Designing a nanobody against Lrrc15_0

The target is the Lrrc15_0 protein from Braconidae: MSSVWALGLLFFVKSIEIVQSRCSKSQYESGPGYWLKCSNGTIADVSNEEGLSAITMLNSNMKYISANSFIKHRGTLIVLNLQNCEISDVHPLTFSIFPKLKKLSLSHNKLQHLSNSWFADTPNLEQLDFTYNQIETIQTDFFKRIPSLRLLSLDGNHLNCLNPKELEPLGSLAKIRILENPLSLLCRQKVKITF

The starting nanobody, numbered sequentially along its chain: QVQLQESGGGLVQAGGSLRLSCAASGSLSNIDSVGWYRQAPGKEREFVAAIDIFDDIKYADSVKGRFTISRDNAKNTVYLQMNSLKPEDTAVYYCAVSELFSAEFDYWGQGTQVTVSS

Computed backbone of the complex, before any changes:
Amino acid sequence: MSSVWALGLLFFVKSIEIVQSRCSKSQYESGPGYWLKCSNGTIADVSNEEGLSAITMLNSNMKYISANSFIKHRGTLIVLNLQNCEISDVHPLTFSIFPKLKKLSLSHNKLQHLSNSWFADTPNLEQLDFTYNQIETIQTDFFKRIPSLRLLSLDGNHLNCLNPKELEPLGSLAKIRILENPLSLLCRQKVKITF
Amino acid sequence: QVQLQESGGGLVQAGGSLRLSCAASGSLSNIDSVGWYRQAPGKEREFVAAIDIFDDIKYADSVKGRFTISRDNAKNTVYLQMNSLKPEDTAVYYCAVSELFSAEFDYWGQGTQVTVSS
């Protein structure tokens, strides 16, 4: 009689559905700001939040971004990470309204060209990641717009060369990663590659 | 995958010193910051100190002037020199690592006990 109850409990398979929100919000460092991290999210997820100092969007179809995409957080945003978001186009001045922006990653997107129109007044921008895009060209004077940069990652793109004269605004302290690009033999001899 | 190994904890008299070590191994190319946190019994984990890949350093107010964080890149090791220790510094000390473009510490060590006797 009691063994039937024990067998019934063993065969009672309860499907526990663990429903994860596509976004989570947590405190950014020990400061007053917040970090929003979304997977398969939207711009509305960002616009509906307050006080964001960091935004991470993973696998979130965005195709195009502009300054309006994140404008609500222009006074607080320090970190912007848009990874694998299908981004193929960045509107002029998209990143020019974020005076506190320090870290920008657009890794695993579909960018083909880096435009000098994206930045205007980003005095704190130190880390810039374009890893695993389709970048073929970098517009003249692009690096003049971001002179405080200390880390640039261009790994896994379609670049033939980086003109050393265009890199002069970055100074000697900047670290540049450019592995997995089809650099010409002559250009490889002139470009210092840092891991 | 990053693995972190803390060492250097132990028992010390108030006013004494200890040096903690955090050795990192595994895939280290994406590390931004290495930090120390501590947790006393019945309290929440709290920030102590951190150093980033550019040698920029932050300290909690409670340890400024007494603790010094440093790094030896050849050994992939971060140190916390703890001077003028107080009974209030008694805690488990954790090493933690933040990746580039992350807003949090992504990997944690198992912790090392520091006990300061009065």
């Amino acid at each position: 009689m009691s063994s039937v109850w024990a067998l019934g409990l063993l065969f009672f398979v309860k499907s526990i559905e663990i429903v994860q929100s596509r976004c989570s919000k947590s405190q950014y460092e020990s400061g007053p700001g917040y970090w929003l991290k979304c997977s398969n999210g939207t711009i509305a997820d960002v616009s509906n939040e307050e006080g964001l100092s960091a935004i991470t969007m993973l696998n979130s179809n965005m195709k195009y971004i502009s300054a309006n995409s994140f404008i609500k957080h222009r006074g607080t945003l320090i970190v912007l990470n848009l990874q694998n978001c299908e981004i193929s186009d960045v509107h002029p001045l998209t990143f020019s309204i974020f005076p506190k922006l320090k870290k920008l990653s657009l890794s695993h997107n579909k960018l083909q060209h880096l435009s000098n129109s994206w930045f205007a007044d980003t005095p704190n921008l130190e880390q810039l990641d374009f890893t695993y895009n389709q970048i073929e060209t970098i517009q003249t004077d692009f690096f003049k717009r971001i002179p405080s940069l200390r880390l640039l990652s261009l790994d896994g793109n379609h670049l033939n060369c980086l003109n050393p004269k265009e890199l002069e605004p970055l100074g000697s302290l900047a670290k540049i990663r450019i592995l997995e690009n089809p650099l010409s033999l002559l250009c490889r001899q002139k470009v210092k590659i840092t891991f | 995958q990053v693995q972190l190994q803390e060492s250097g904890g132990g028992l010390v008299q108030a006013g004494g010193s200890l040096r903690l070590s955090c050795a990192a191994s595994g895939s280290l190319s994406n590390i931004d910051s290495v930090g120390w946190y501590r947790q006393a019994p019945g309290k929440e984990r709290e920030f102590v100190a951190a150093i980033d890949i550019f040698d920029d350093i932050k300290y909690a107010d409670s340890v400024k002037g007494r603790f010094t964080i440093s790094r030896d890149n050849a050994k992939n090791t971060v140190y916390l020199q703890m001077n003028s220790l107080k009974p209030e510094d008694t805690a488990v000390y954790y090493c933690a690592v933040s990746e580039l473009f992350s807003a949090e510490f992504d990997y944690w060590g198992q912790g090392t006990q520091v006990t300061v006797s009065s």

Every structure and outcome here is a computed prediction, not a laboratory measurement.

Trial 1. Problem: Is the A103N variant predicted to bind better than the starting design, worse, or the same? Solution: Better. The binder's Ala103, in CDR3, rests against target Tyr28 and Trp35. Asn keeps the Trp35 contact, lies against Glu29, and hydrogen-bonds to Ser26 and the backbone of Gln27 and Glu29, so its amide seems to suit this polar edge. The pose also shifts: binder Phe101 trades target Gln127 for Asn81, and binder Glu104 leaves Trp35. This variant becomes the current lead.

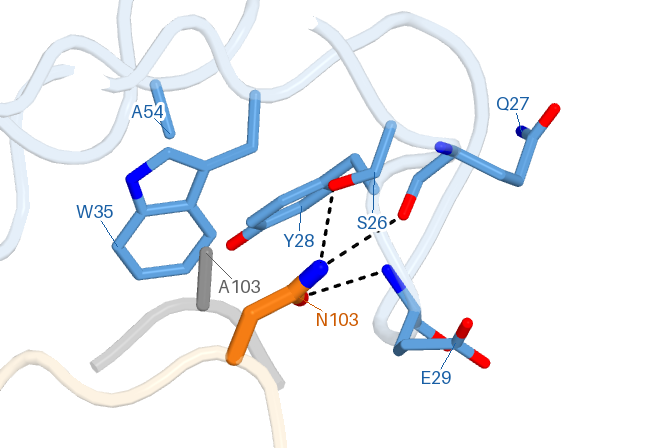
A103N beside target Ser26, Gln27, Glu29 and Trp35, with the old side chain gray, the new one orange and target residues blue. Throughout, dashed lines are the polar contacts of just the one model drawn; only those that persist from model to model count as bonds in the text.

Trial 2. Problem: Would the I53E variant be expected to bind less well than the current lead? Solution: Yes, less well. The binder's Ile53, in CDR2, sits against target Leu151, while the Glu variant cannot be placed reliably. A carboxylate is probably a poor partner for that leucine. The substitution is dropped.

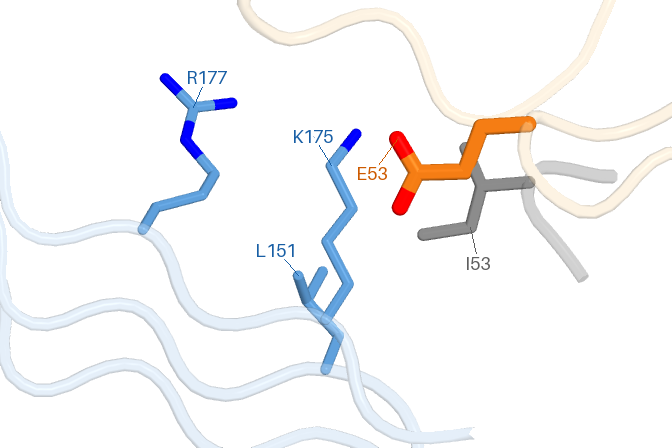
I53E near target Leu151, Lys175 and Arg177.

Trial 3. Problem: Do S29G, I53R and F101M together give better predicted affinity than the current lead has? Solution: No, far poorer. In the lead, binder Ser29 in CDR1 makes a backbone hydrogen bond to target Arg177, and Ile53 touches Leu151. Binder Phe101 in CDR3 lies across target Asn81, Lys103, Leu104, Ser105 and Asp129. The variant has no dependable pose and is dropped. Losing the flat ring may matter, but no single substitution can be blamed.

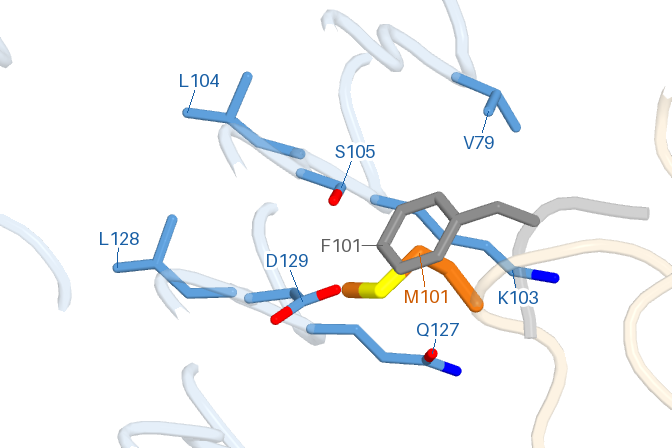
F101M among target Lys103, Leu104, Ser105 and Asp129.

Trial 4. Problem: Should I expect S29R to leave binding intact, or change it? Solution: The prediction is a change for the better. Like Ser, the binder's Arg29 makes the backbone hydrogen bond to target Arg177. Its long side chain also lies along Arg177 and Leu179 and forms a salt bridge with Asp155. These gains apparently outweigh the nearby positive charge of Arg177. S29R joins A103N in the current lead.

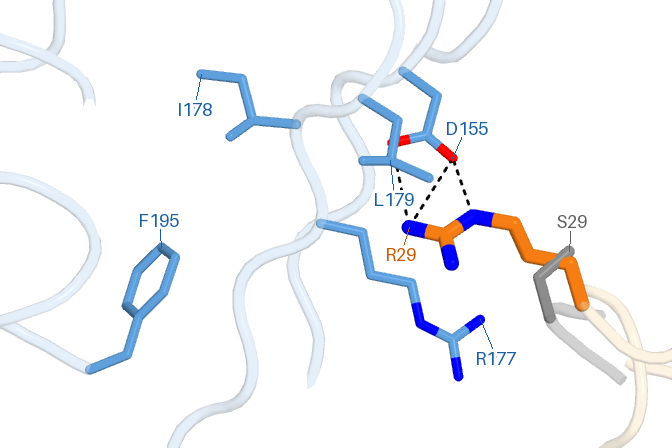
S29R with target Asp155, Arg177 and Leu179.

Trial 5. Problem: Is modelled binding tighter or looser after R29S, D56L and S102N? Solution: Much looser. The binder gives up the side chains that form salt bridges from Arg29 to target Asp155 and from Asp56, in CDR2, to target Arg150. Binder Ser102 only grazes target Trp35. No reliable pose emerges, and the set is dropped. Undoing the gain of trial 4 probably contributes, though the shares are unknown.

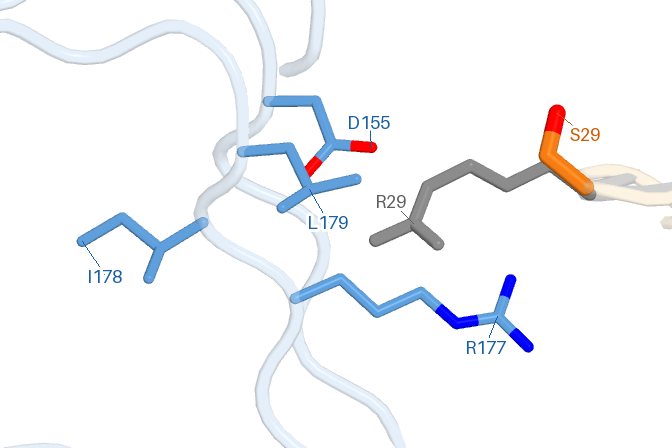
R29S, laid onto the earlier design's pose, near target Asp155, Arg177 and Leu179.

Trial 6. Problem: Is predicted binding gained or reduced with D56T, F101Y and N103E? Solution: Greatly reduced. In the binder, Thr56 lacks the charge that pairs with target Arg150, Tyr101 adds a hydroxyl to a closely surrounded ring, and Glu103 puts an acid where Asn bonds to the backbone beside target Glu29. Any of these could hurt, and the pose is too uncertain to tell which. The lead stands.

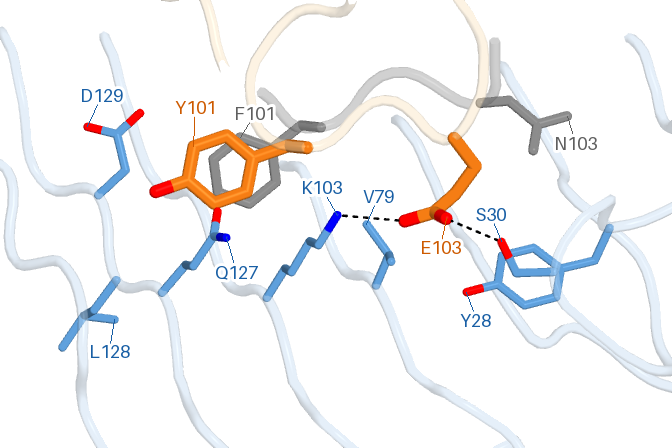
F101Y and N103E with target Tyr28, Ser30, Lys103 and Asp129.

Trial 7. Problem: Is the D32P variant predicted to be better than the current lead, worse, or the same? Solution: Far worse. The binder's Asp32, in CDR1, forms a salt bridge with target Lys103, and the Pro variant has no trustworthy placement. Proline removes the charge and restricts the backbone, either of which could explain the loss. Asp32 stays.

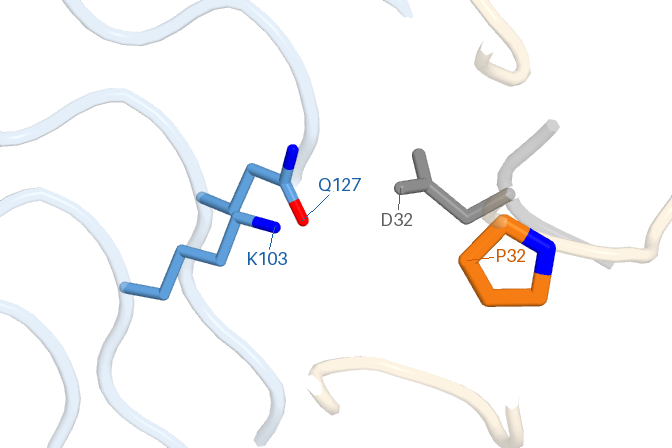
D32P near target Lys103 and Gln127.

Trial 8. Problem: Would a variant with R29Y, F54D and N103V be expected to bind less well? Solution: Yes, much less well. The binder's Phe54, in CDR2, nestles among target Gln127, Arg150, Leu151 and Lys175, a surface that the small Asp is unlikely to cover. Tyr29 cannot form the salt bridge to target Asp155, and Val103 has no side-chain hydrogen bonds to offer. The model finds no convincing pose, the causes cannot be separated, and the set is dropped.

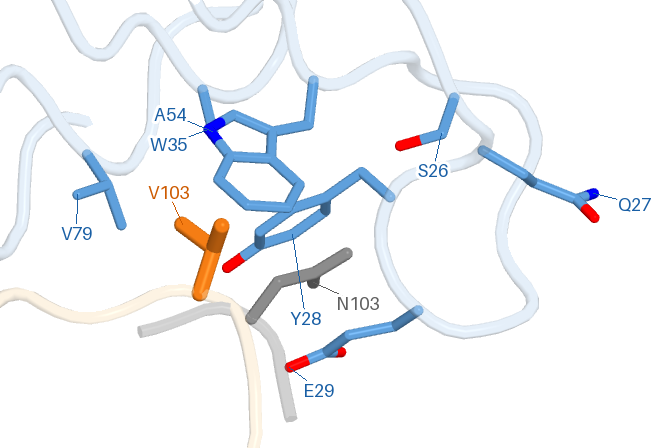
N103V beside target Gln27, Tyr28, Glu29 and Trp35.

Trial 9. Problem: Does N103S give better predicted affinity than the current lead has? Solution: No, poorer. The binder's Ser103 rests against target Tyr28 and Trp35, as Ala did, without Asn's hydrogen bonds to the Gln27 and Glu29 backbone. Binder Phe101 regains target Gln127 and binder Glu104 regains Trp35, but this evidently does not compensate. Polarity alone seems insufficient without the amide's reach, and Asn103 stays.

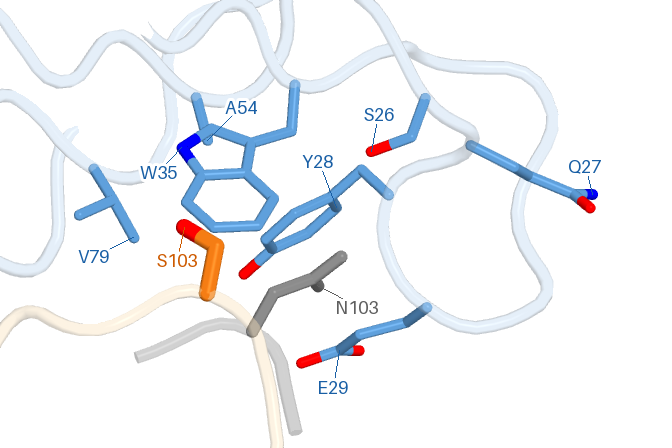
N103S beside target Gln27, Tyr28, Glu29 and Trp35.

Trial 10. Problem: Should I expect F54R, D56E and F101I to leave binding intact, or change it? Solution: The prediction is a large change for the worse. The binder loses both interface phenylalanines, and Arg54 brings positive charge toward target Arg150 and Lys175. Glu56 keeps the charge that pairs with Arg150 but lengthens the side chain. With no settled pose, the lost rings are only suspects. The lead is unchanged.

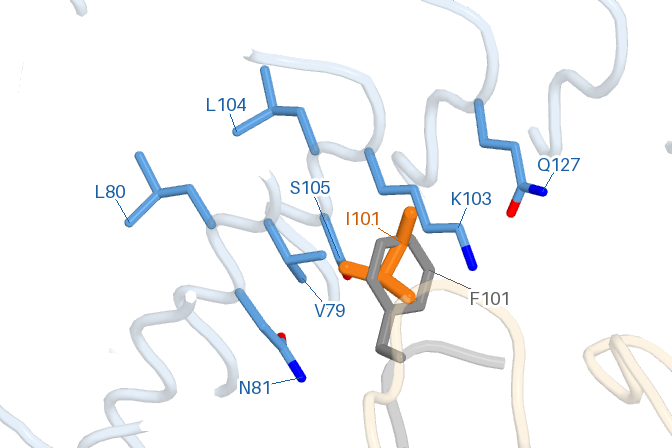
F101I among target Asn81, Lys103, Leu104 and Ser105.

Trial 11. Problem: Is modelled binding tighter or looser after R29F, I53P and L100V? Solution: Much looser. The binder's Phe29 has no charge for target Asp155. Pro constrains CDR2 where Ile53 now only brushes target Leu151, Lys175 and Arg177, and Val shortens Leu100, which leans on Leu151 from CDR3. The variant cannot be positioned with confidence, so the cause stays open. None of these is kept.

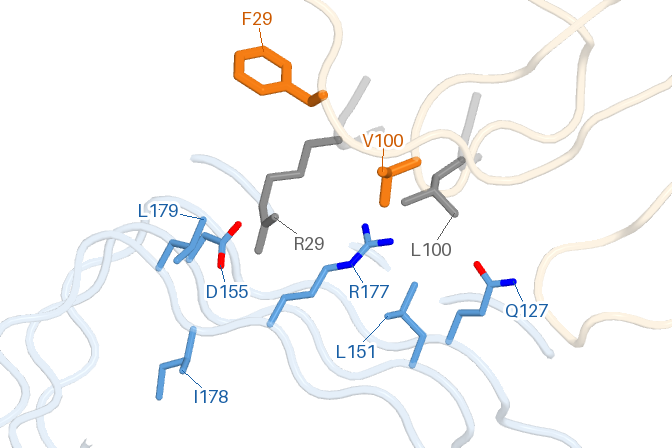
R29F and L100V, laid onto the earlier design's pose, near target Leu151, Asp155, Arg177 and Leu179.

Trial 12. Problem: Is predicted binding gained or reduced with D32E, D52N and I53L? Solution: Gained. The binder's longer Glu32 keeps the salt bridge to target Lys103 and adds a hydrogen bond to Gln127. Leu53 settles against target Lys175, which Ile only brushed. Binder position 52, in CDR2, makes no lasting target contact as Asp or Asn. The new contacts plausibly help, but the credit belongs to the set, and all three enter the current lead.

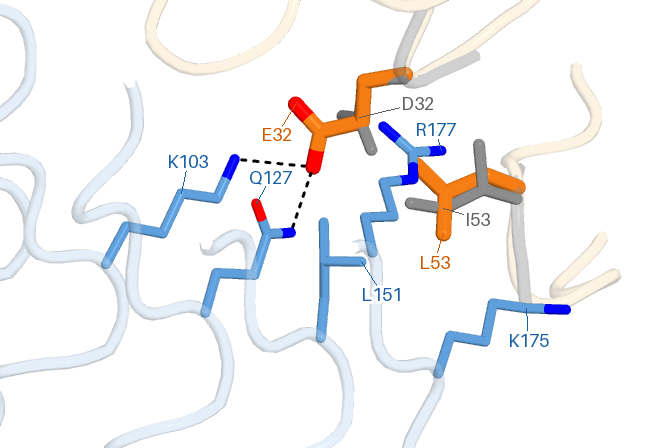
D32E and I53L with target Lys103, Gln127, Leu151 and Lys175.

Trial 13. Problem: Is the N30R variant predicted to be better than the current lead, worse, or the same? Solution: About the same. The binder's Asn30, in CDR1, has no stable target contact, whereas Arg forms a salt bridge with target Asp129. The contacts do not explain why this brings no gain, although burying charges can cost as much as pairing them returns. Asn30 stays.

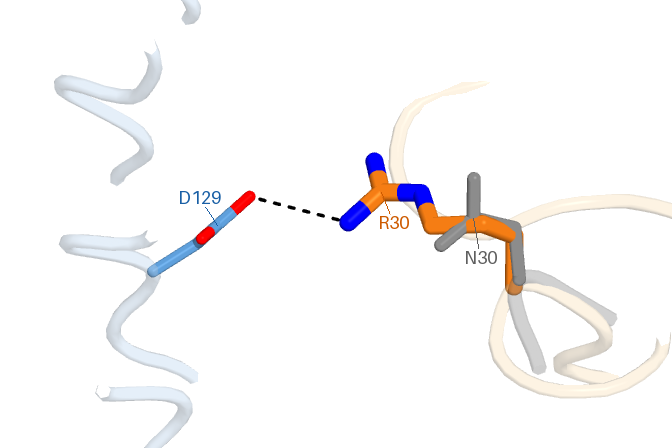
N30R with target Asp129.

Trial 14. Problem: Would the F54S variant be expected to bind less well than the current lead? Solution: Yes, much less well. The binder's Phe54 contacts target Gln127, Arg150, Leu151 and Lys175, while Ser merely skims Arg150. Binder Arg29 also stops lying against target Arg177 and Leu179, and Leu53 leaves Lys175, although Phe101 picks up target Val79. The ring appears both to fill its site and to hold other residues in place, and it stays.

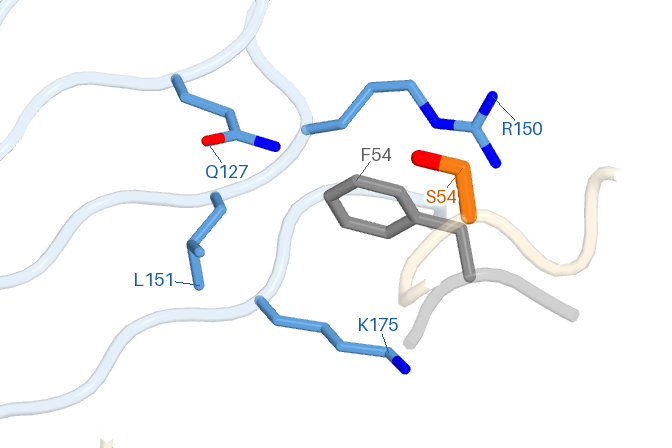
F54S among target Gln127, Arg150, Leu151 and Lys175.

Trial 15. Problem: Do R29S, F54W and N103D give better predicted affinity than the current lead has? Solution: No, far poorer. The binder's Ser29 keeps only the backbone bond to target Arg177, losing the Asp155 salt bridge. Trp54 retains most of Phe's contacts and hydrogen-bonds to the target's Arg150 backbone, but leaves Leu151. Asp103 swaps hydrogen bonds to target Ser26 and Gln27 for bonds to Ser30, staying beside the acidic Glu29. Trial 4 suggests that R29S contributes, but the other two are never tested alone. The set is dropped.

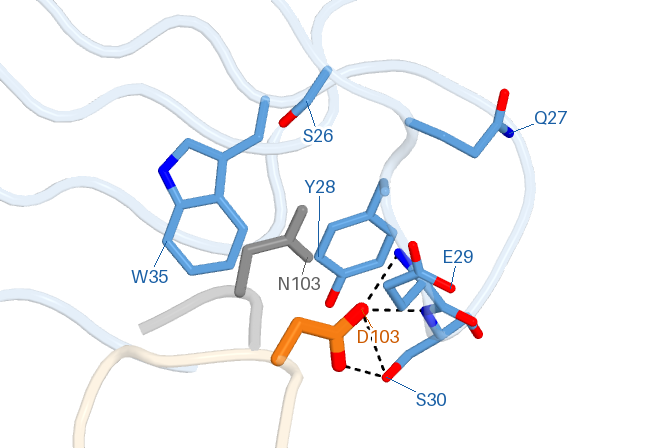
N103D beside target Ser26, Gln27, Glu29, Ser30 and Trp35.

The best design overall comes from trial 12 and carries S29R, D32E, D52N, I53L and A103N. It is predicted to bind far better than the start, with moderate confidence in its interface.

Its sequence: QVQLQESGGGLVQAGGSLRLSCAASGSLRNIESVGWYRQAPGKEREFVAAINLFDDIKYADSVKGRFTISRDNAKNTVYLQMNSLKPEDTAVYYCAVSELFSNEFDYWGQGTQVTVSS

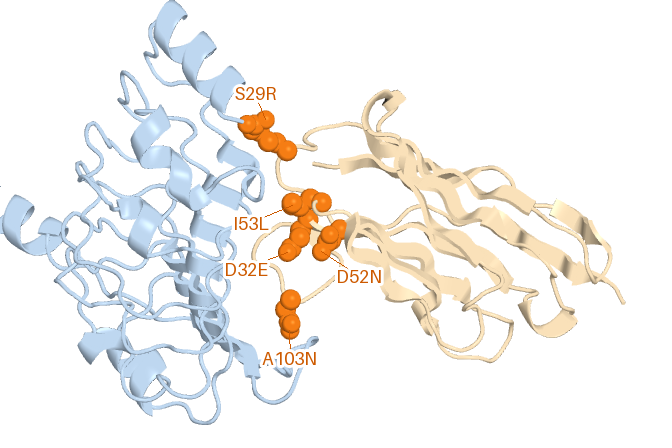
The final complex, with the target pale blue, the binder pale orange and side chains that differ from the start as orange spheres.

What does this target want from a binder? The predictions favor Arg at binder position 29 to reach target Asp155, an acid at 32 for target Lys103, and Phe at 54 between target Gln127, Arg150, Leu151 and Lys175. At binder position 103 they favor Asn, whose amide meets the target backbone at Gln27 and Glu29. An aliphatic side chain suits binder position 53. Binder Asp56, Leu100 and Phe101 complete the modelled interface, against target Arg150, Leu151 and the strand around Leu104 respectively, though they are changed only in combinations.

The predictions argue against Pro at binder position 32, Glu at 53, and small side chains at 29, 54 or 103. They also suggest that an extra salt bridge, such as the one from binder position 30, need not improve binding.